The target was thioredoxin, a small redox protein: MAIVKATDQSFSAETSEGVVLADFWAPWCGPCKMIAPVLEELDQEMGDKLKIVKIDVDENQETAGKYGVMSIPTLLVLKDGEVVETSVGFKPKEALQELVNKHL

The starting binder was a nanobody (VHH): EVQLLESGGGEVQPGGSLRLSCAASGFTLSDGGAHWYRQAPGKQREWVSTILSDGETYYASSVKGRFTISRDNAKNTLYLQMSSLRAEDTAVYYCAKYAHYGEDDIYAFYWGQGTLVTVKP

Predicted starting complex, target first:
Amino acid sequence: MAIVKATDQSFSAETSEGVVLADFWAPWCGPCKMIAPVLEELDQEMGDKLKIVKIDVDENQETAGKYGVMSIPTLLVLKDGEVVETSVGFKPKEALQELVNKHL
Amino acid sequence: EVQLLESGGGEVQPGGSLRLSCAASGFTLSDGGAHWYRQAPGKQREWVSTILSDGETYYASSVKGRFTISRDNAKNTLYLQMSSLRAEDTAVYYCAKYAHYGEDDIYAFYWGQGTLVTVKP
Repeated sequence: MAIVKATDQSFSAETSEGVVLADFWAPWCGPCKMIAPVLEELDQEMGDKLKIVKIDVDENQETAGKYGVMSIPTLLVLKDGEVVETSVGFKPKEALQELVNKHL
Repeated sequence: EVQLLESGGGEVQPGGSLRLSCAASGFTLSDGGAHWYRQAPGKQREWVSTILSDGETYYASSVKGRFTISRDNAKNTLYLQMSSLRAEDTAVYYCAKYAHYGEDDIYAFYWGQGTLVTVKP
């Protein structure tokens, strides 16, 4: 499943079903960019078990505020639209996979 | 040493204008987006406006056409020009930005103490 770009208008719909890993990032944020290849690997390995959504916090402040994202990079794991995990800062693939696997 | 200091708030009549300023220190405002938020009594803090590093601007629907965000890079200062003010614009206004959190891999969201805008009934 391809990684999805979300906006203030689409985030709720894109994260409403199943297990979703949501990446709150910005293009000027170096550590945020370091996570991008980690997400590509995770997407390839987990296939349909995990949907990955990316959202730029500077362009989408309503969503960032709604979910209380007070630092970046922040990744949220959502299950059926409900936040079940929060991960702040860079994490290697294995750590993110572990976090997601708790809710599959 | 990241600091955001808002000023320019005060009391105005409906239909009036105010210009808010936000002086930034400890980082460069043009490195990423900079934002205005507001919080009315008893309400949650809400997003008002954003200016991106390339100068592109965005506004909440409640203020679009009445408020203008701008940035002076030489002074490292963010502005909010407010016009056609209404009672519902009464709030404490905050500037905000993701900026470095020490030397680690995190950018934290900072805002200052705020500046009060009161639009008299």

The site on thioredoxin was made mostly of loops, with some help from helices and a strand. It offered a largely nonpolar patch around Trp28, Cys29 and Pro31, a polar and acidic stretch from Asp58 to Glu62, and a loop with accessible backbone at Met70 and Ile72. Numbering here runs sequentially along each chain and follows no antibody scheme.

The starting nanobody met the acidic stretch with Gly33 and His35 of CDR1, Leu52 of CDR2, and the framework residues Tyr37 and Trp47. Its CDR3 covered the nonpolar patch and hydrogen-bonded to the target's Met70 loop. Every structure and every effect on binding described here was computed, not measured. Each trial made one substitution in the best design so far, called the parent.

## Trial 1: Asp105 to Met

Computed against the parent, Asp105 to Met in CDR3 was flat for binding. The aspartate rested against the target's Pro31, and methionine kept that contact while also reaching the target's Met34. The added nonpolar contact brought no clear benefit, so Asp105 stayed.

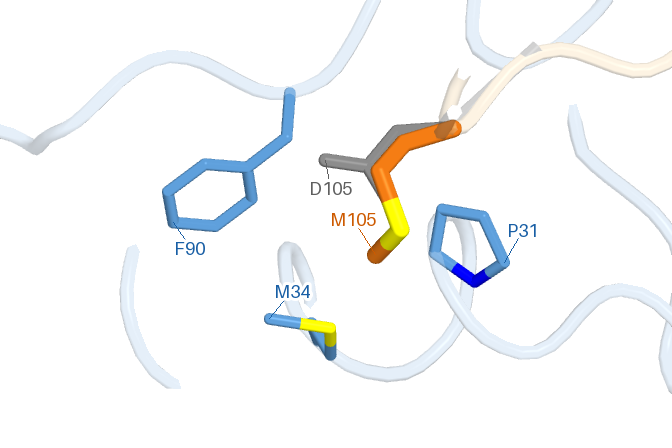
Asp105 to Met, with the old side chain in gray, the new one in orange, and the target's Pro31, Met34 and Phe90 in blue. Only one of the repeated predictions is pictured each time, with dashes for its possible hydrogen bonds; the text counts only contacts that most of the models share.

## Trial 2: Tyr107 to Trp

Applied to this binder, Tyr107 to Trp was predicted to be detrimental. This CDR3 tyrosine lay against the target's Trp28, Cys29, Pro31 and Ile72. Tryptophan preserved a backbone hydrogen bond to Ile72 but packed against only Trp28 and Cys29. The larger ring probably fitted the patch less well, and Tyr107 was kept.

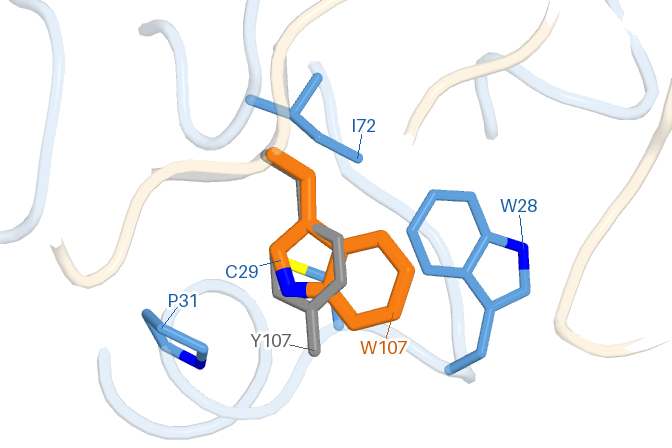
Tyr107 to Trp beside the target's Trp28, Cys29, Pro31 and Ile72.

## Trial 3: Leu52 to His

The model said that Leu52 to His weakened the interface. In the parent, this CDR2 leucine leaned on the target's Asp58. The variant could not be placed reliably, so its contacts offered no explanation, and leucine remained.

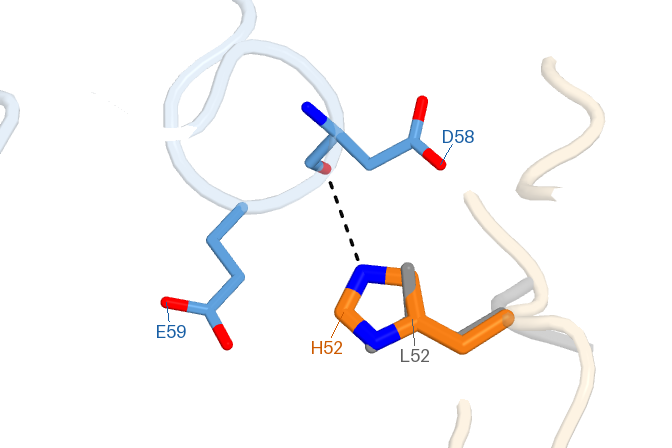
Leu52 to His near the target's Asp58 and Glu59.

## Trial 4: His35 to Tyr

The binder with His35 to Tyr matched the parent in predicted binding. Histidine hydrogen-bonded to the target's Asp58 and packed against Asp58 and Gln61. Tyrosine retained the hydrogen bond and the Gln61 contact, suggesting that either ring could serve as a donor to the carboxylate. With nothing gained, His35 stayed.

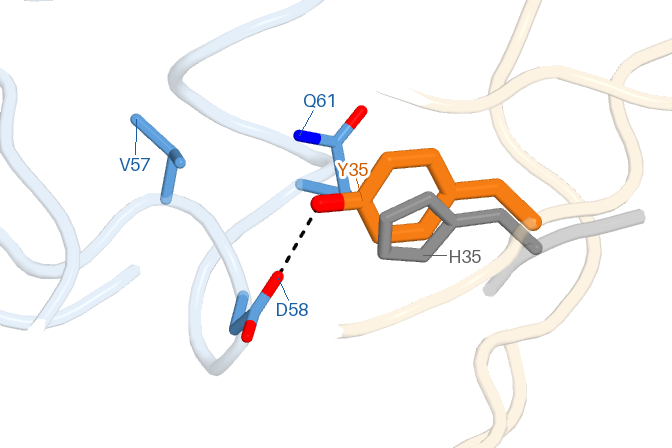
His35 to Tyr with the target's Val57, Asp58 and Gln61.

## Trial 5: His35 to Asp

His35 to Asp was likely a setback, according to the prediction. No dependable pose emerged, but chemistry suggests a reason. Unlike histidine or tyrosine, a charged aspartate side chain cannot donate a hydrogen bond to the target's Asp58 and would tend to repel it. The parent was retained.

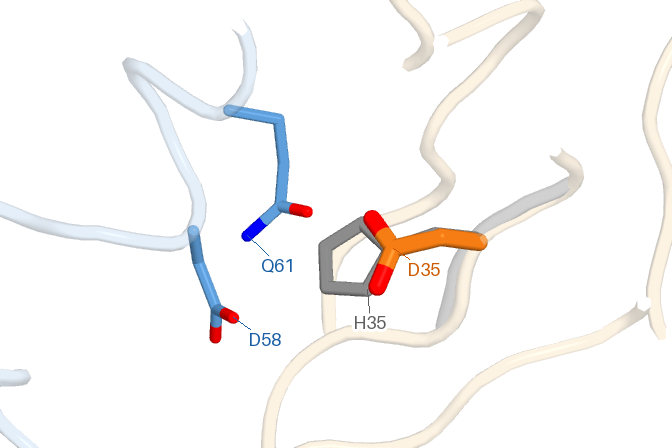
His35 to Asp, laid onto the parent's pose, with the target's Asp58 and Gln61.

## Trial 6: Gly32 to Ser

Between the parent and the Gly32 to Ser variant, the better predicted binder was the parent. This CDR1 glycine only grazed the target's Trp28 and Asp58, whereas serine settled against Trp28.

Elsewhere, however, the binder's Trp47 lost the target's Glu62, its Tyr98 lost a hydrogen bond to the backbone of the target's Val69, and its Tyr107 stopped packing against the target's Ile72. Those losses may have outweighed the local gain.

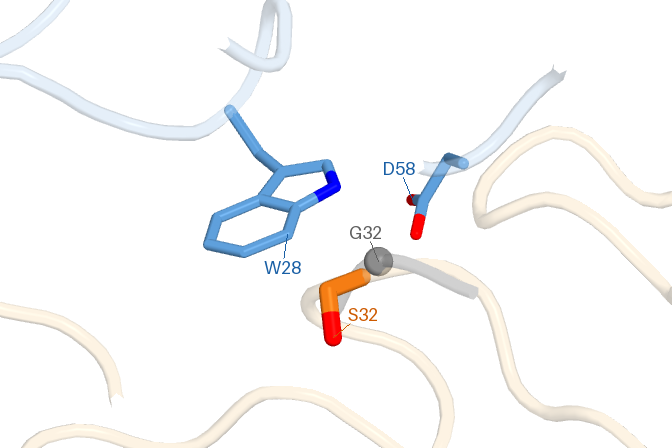
Gly32 to Ser next to the target's Trp28 and Asp58.

## Trial 7: Gly32 to Tyr

Compared with this parent, Gly32 to Tyr came out negative for computed binding. It put a large ring where glycine had just brushed the target's Trp28 and Asp58. The variant's pose was too uncertain to reveal a cause, and the substitution was not carried forward.

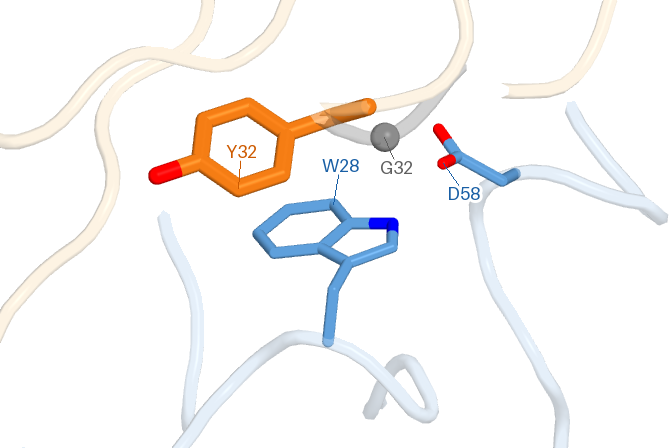
Gly32 to Tyr with the target's Trp28 and Asp58.

## Trial 8: Gly33 to Pro

Gly33 to Pro was predicted to be severely detrimental to binding. Gly33 hydrogen-bonded to the target's Asp58 through its backbone. Proline has no amide hydrogen to donate and restricts the shape of a loop. Either could account for the result, although there was no trustworthy pose to check. Glycine stayed.

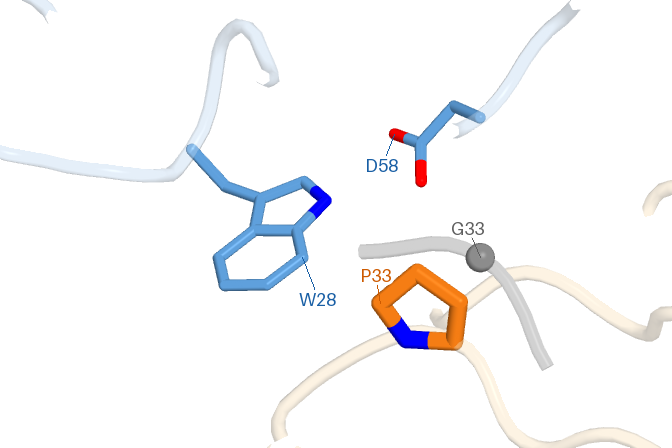
Gly33 to Pro near the target's Trp28 and Asp58.

## Trial 9: Tyr58 to Lys

According to the model, Tyr58 to Lys in the binder's CDR2 strengthened the interface. The tyrosine had made no consistent contact with thioredoxin. Lysine lay against the target's Glu59, which the binder's Leu52 now touched as well. A flexible, positive side chain plausibly suited this acidic stretch, though no salt bridge was seen. This variant became the parent.

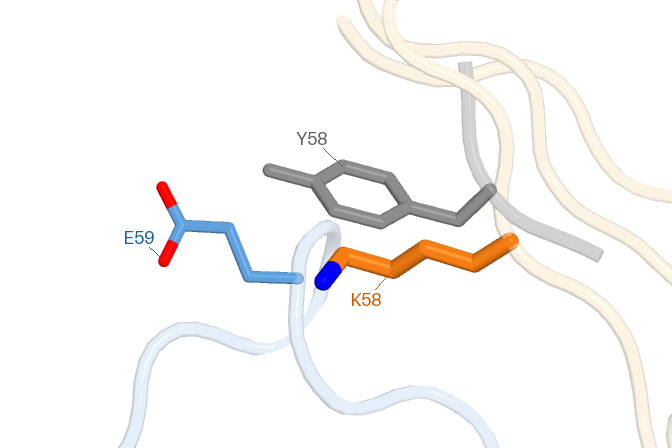
Tyr58 to Lys beside the target's Glu59.

## Trial 10: Asp105 to Trp

The binder with Asp105 to Trp was predicted to roughly match its new parent. Like methionine before it, tryptophan kept the contact with the target's Pro31 and added Met34. Two quite different hydrophobic side chains had now extended the contact without a clear gain, so this spot seemed to contribute little. Asp105 was again retained.

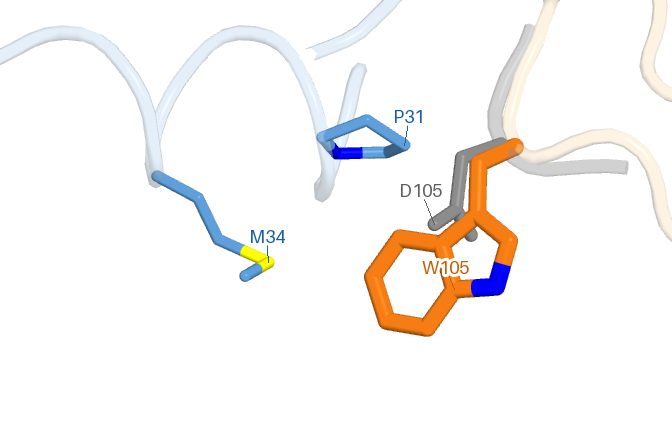
Asp105 to Trp with the target's Pro31 and Met34.

## Trial 11: Leu52 to Lys

Leu52 to Lys was a likely step backward for modelled binding. Leucine packed against the target's Asp58 and Glu59. Lysine formed a salt bridge with Glu59 but left Asp58, and the binder's His35 also lost its hydrogen bond to that aspartate. The new charge pair apparently could not repay the disruption around Asp58, so leucine stayed.

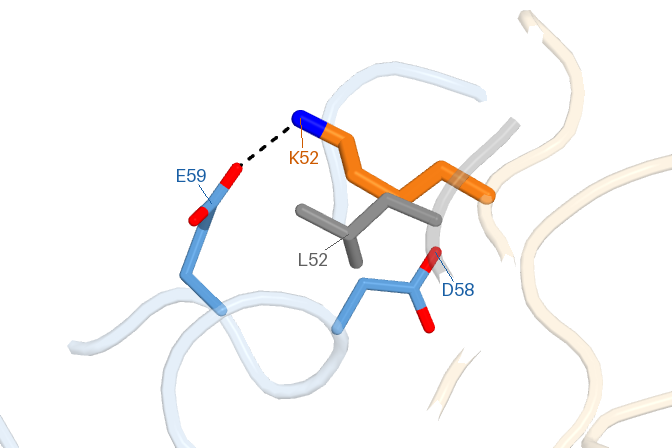
Leu52 to Lys alongside the target's Asp58 and Glu59.

## Trial 12: Gly33 to Tyr

Of the parent and the Gly33 to Tyr variant, the parent was by far the better predicted binder. The variant had no convincing pose. Tyrosine, unlike proline, still has an amide hydrogen to offer the target's Asp58, so the two results together suggest that glycine's small size or backbone freedom mattered here.

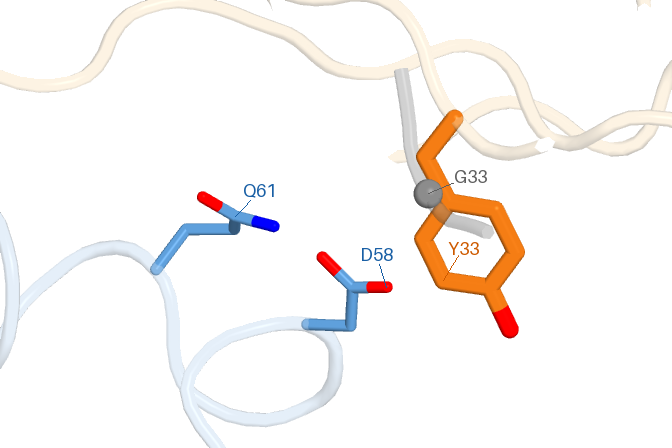
Gly33 to Tyr near the target's Asp58 and Gln61.

## Trial 13: Leu52 to Asp

Set against the parent, Leu52 to Asp was computed to be negative for binding. It gave up leucine's packing against the target's Asp58 and Glu59 and placed a negative charge close to Glu59. Repulsion probably contributed, but histidine and lysine had also fared worse, which points to leucine's nonpolar fit as the common loss. The parent stood.

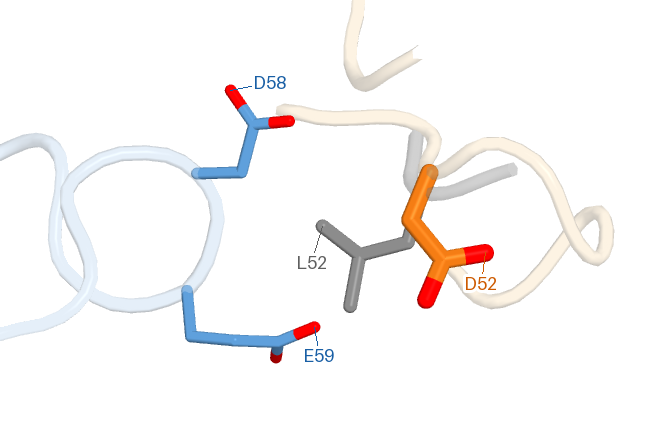
Leu52 to Asp with the target's Asp58 and Glu59.

## Trial 14: Thr50 to Asn

In this binder, Thr50 to Asn was predicted to be highly damaging. The CDR2 threonine made only glancing contact with the target's Asp58 and Gln61, while asparagine hydrogen-bonded to the backbone of Asp58.

At the same time, the binder's Trp47 lost the target's Glu62, and its Leu52 and Lys58 both lost the target's Glu59. Accommodating the new bond may have pulled these neighbours out of position. Thr50 was kept.

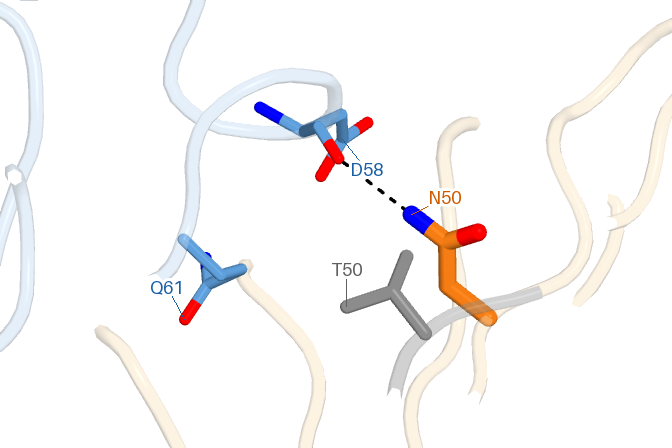
Thr50 to Asn beside the target's Asp58 and Gln61.

## Trial 15: Phe109 to Leu

The model indicated that Phe109 to Leu in CDR3 made the interface stronger. Both residues packed against the target's Met70 and shared a backbone hydrogen bond with it. The difference appeared at the binder's Tyr98, which gained a hydrogen bond to the target's Gln61 and gave up contact with its Ser71. The smaller leucine may have let Tyr98 settle more favorably. Leu109 joined Lys58 in the parent.

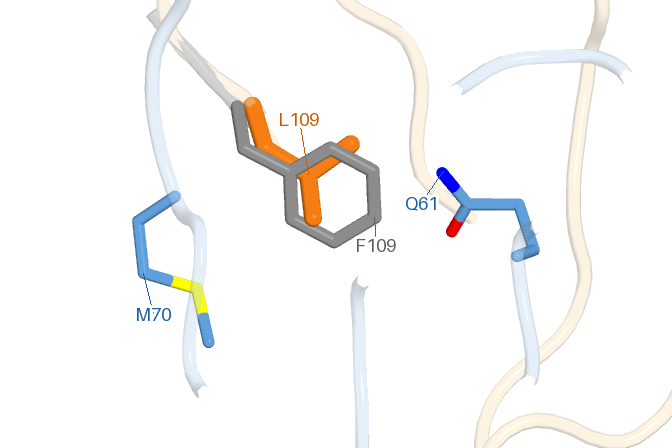
Phe109 to Leu with the target's Gln61 and Met70.

## Trial 16: Tyr98 to Asp

The binder with Tyr98 to Asp fell far short of the parent in predicted binding. This CDR3 tyrosine tied the parts of the site together, packing against the target's Trp28, Val57 and Ile72 and hydrogen-bonding to its Gln61 and the backbone of its Val69. The variant gave no reliable pose, but a short, charged side chain could hardly be expected to span those partners. Tyr98 stayed.

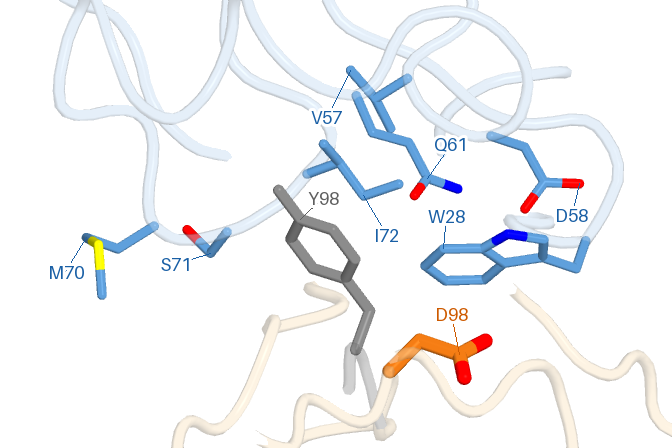
Tyr98 to Asp among the target's Trp28, Val57, Asp58, Gln61, Met70, Ser71 and Ile72.

## Trial 17: Gly32 to Tyr

Gly32 to Tyr, now made in a parent carrying Lys58 and Leu109, was predicted to be an improvement. Where glycine had scarcely reached the target's Trp28 and Asp58, tyrosine packed against Trp28, a natural partner for an aromatic ring. The binder's Lys58 also gained a hydrogen bond to the backbone of the target's Glu59. Tyr32 was carried forward.

The same substitution had fared worse in trial 7, so its value evidently depended on the rest of the binder. No variant showed whether Lys58, Leu109 or both made the difference.

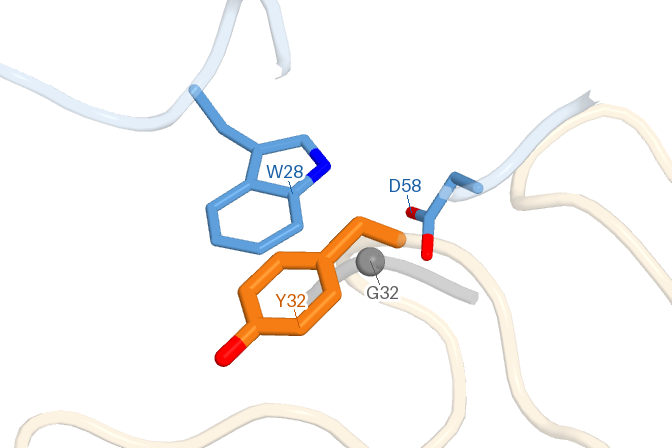
Gly32 to Tyr beside the target's Trp28 and Asp58.

## Trial 18: Tyr98 to Leu

Between the parent and the Tyr98 to Leu variant, the prediction favored the parent by a wide margin. In this parent, Tyr98 packed against the target's Trp28 and Val57 and hydrogen-bonded to its Gln61. Leucine held only Trp28, and the binder's Leu52 lost contact with the target's Asp58. Hydrophobicity alone apparently could not replace tyrosine's reach and hydroxyl group, and Tyr98 was retained.

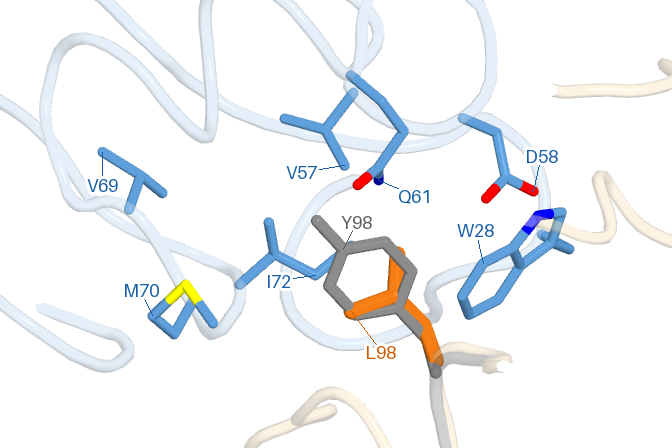
Tyr98 to Leu among the target's Trp28, Val57, Asp58, Gln61, Val69, Met70 and Ile72.

## The best design

The best design combined Gly32 to Tyr, Tyr58 to Lys and Phe109 to Leu. Its predicted binding was far better than that of the starting nanobody, and its interface was modelled with confidence.

Its sequence was: EVQLLESGGGEVQPGGSLRLSCAASGFTLSDYGAHWYRQAPGKQREWVSTILSDGETKYASSVKGRFTISRDNAKNTLYLQMSSLRAEDTAVYYCAKYAHYGEDDIYALYWGQGTLVTVKP

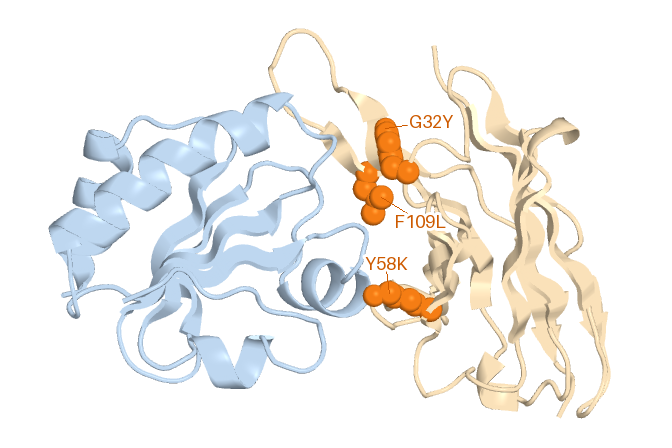
The whole final complex, with thioredoxin in pale blue, the nanobody in pale orange, and the side chains that differ from the start as orange spheres.

## What thioredoxin wants from a binder

Along the acidic stretch, the predictions favored hydrogen bonds to the target's Asp58 from the backbone of the binder's Gly33 and from a donor ring, histidine or tyrosine, at position 35. They preferred leucine at binder position 52, lysine at 58, and threonine over asparagine at 50. The framework's Tyr37 and Trp47 also met this stretch but were never varied.

Around the target's Trp28, the predictions favored tyrosines at binder positions 98 and 107, and at 32 once Lys58 and Leu109 were present. Positions 107 and 109 paired backbone to backbone with the target's Ile72 and Met70, with leucine preferred to phenylalanine at 109. Position 105 accepted aspartate, methionine or tryptophan about equally.

The predictions argued most strongly against replacing the binder's Gly33 or Tyr98 and against asparagine at 50. They also disfavored aspartate at 35 or 52, facing the target's own acids, and the bulkier tryptophan at 107. Along the acidic stretch, they gave no support to buying a new salt bridge or hydrogen bond at the cost of the contacts around it.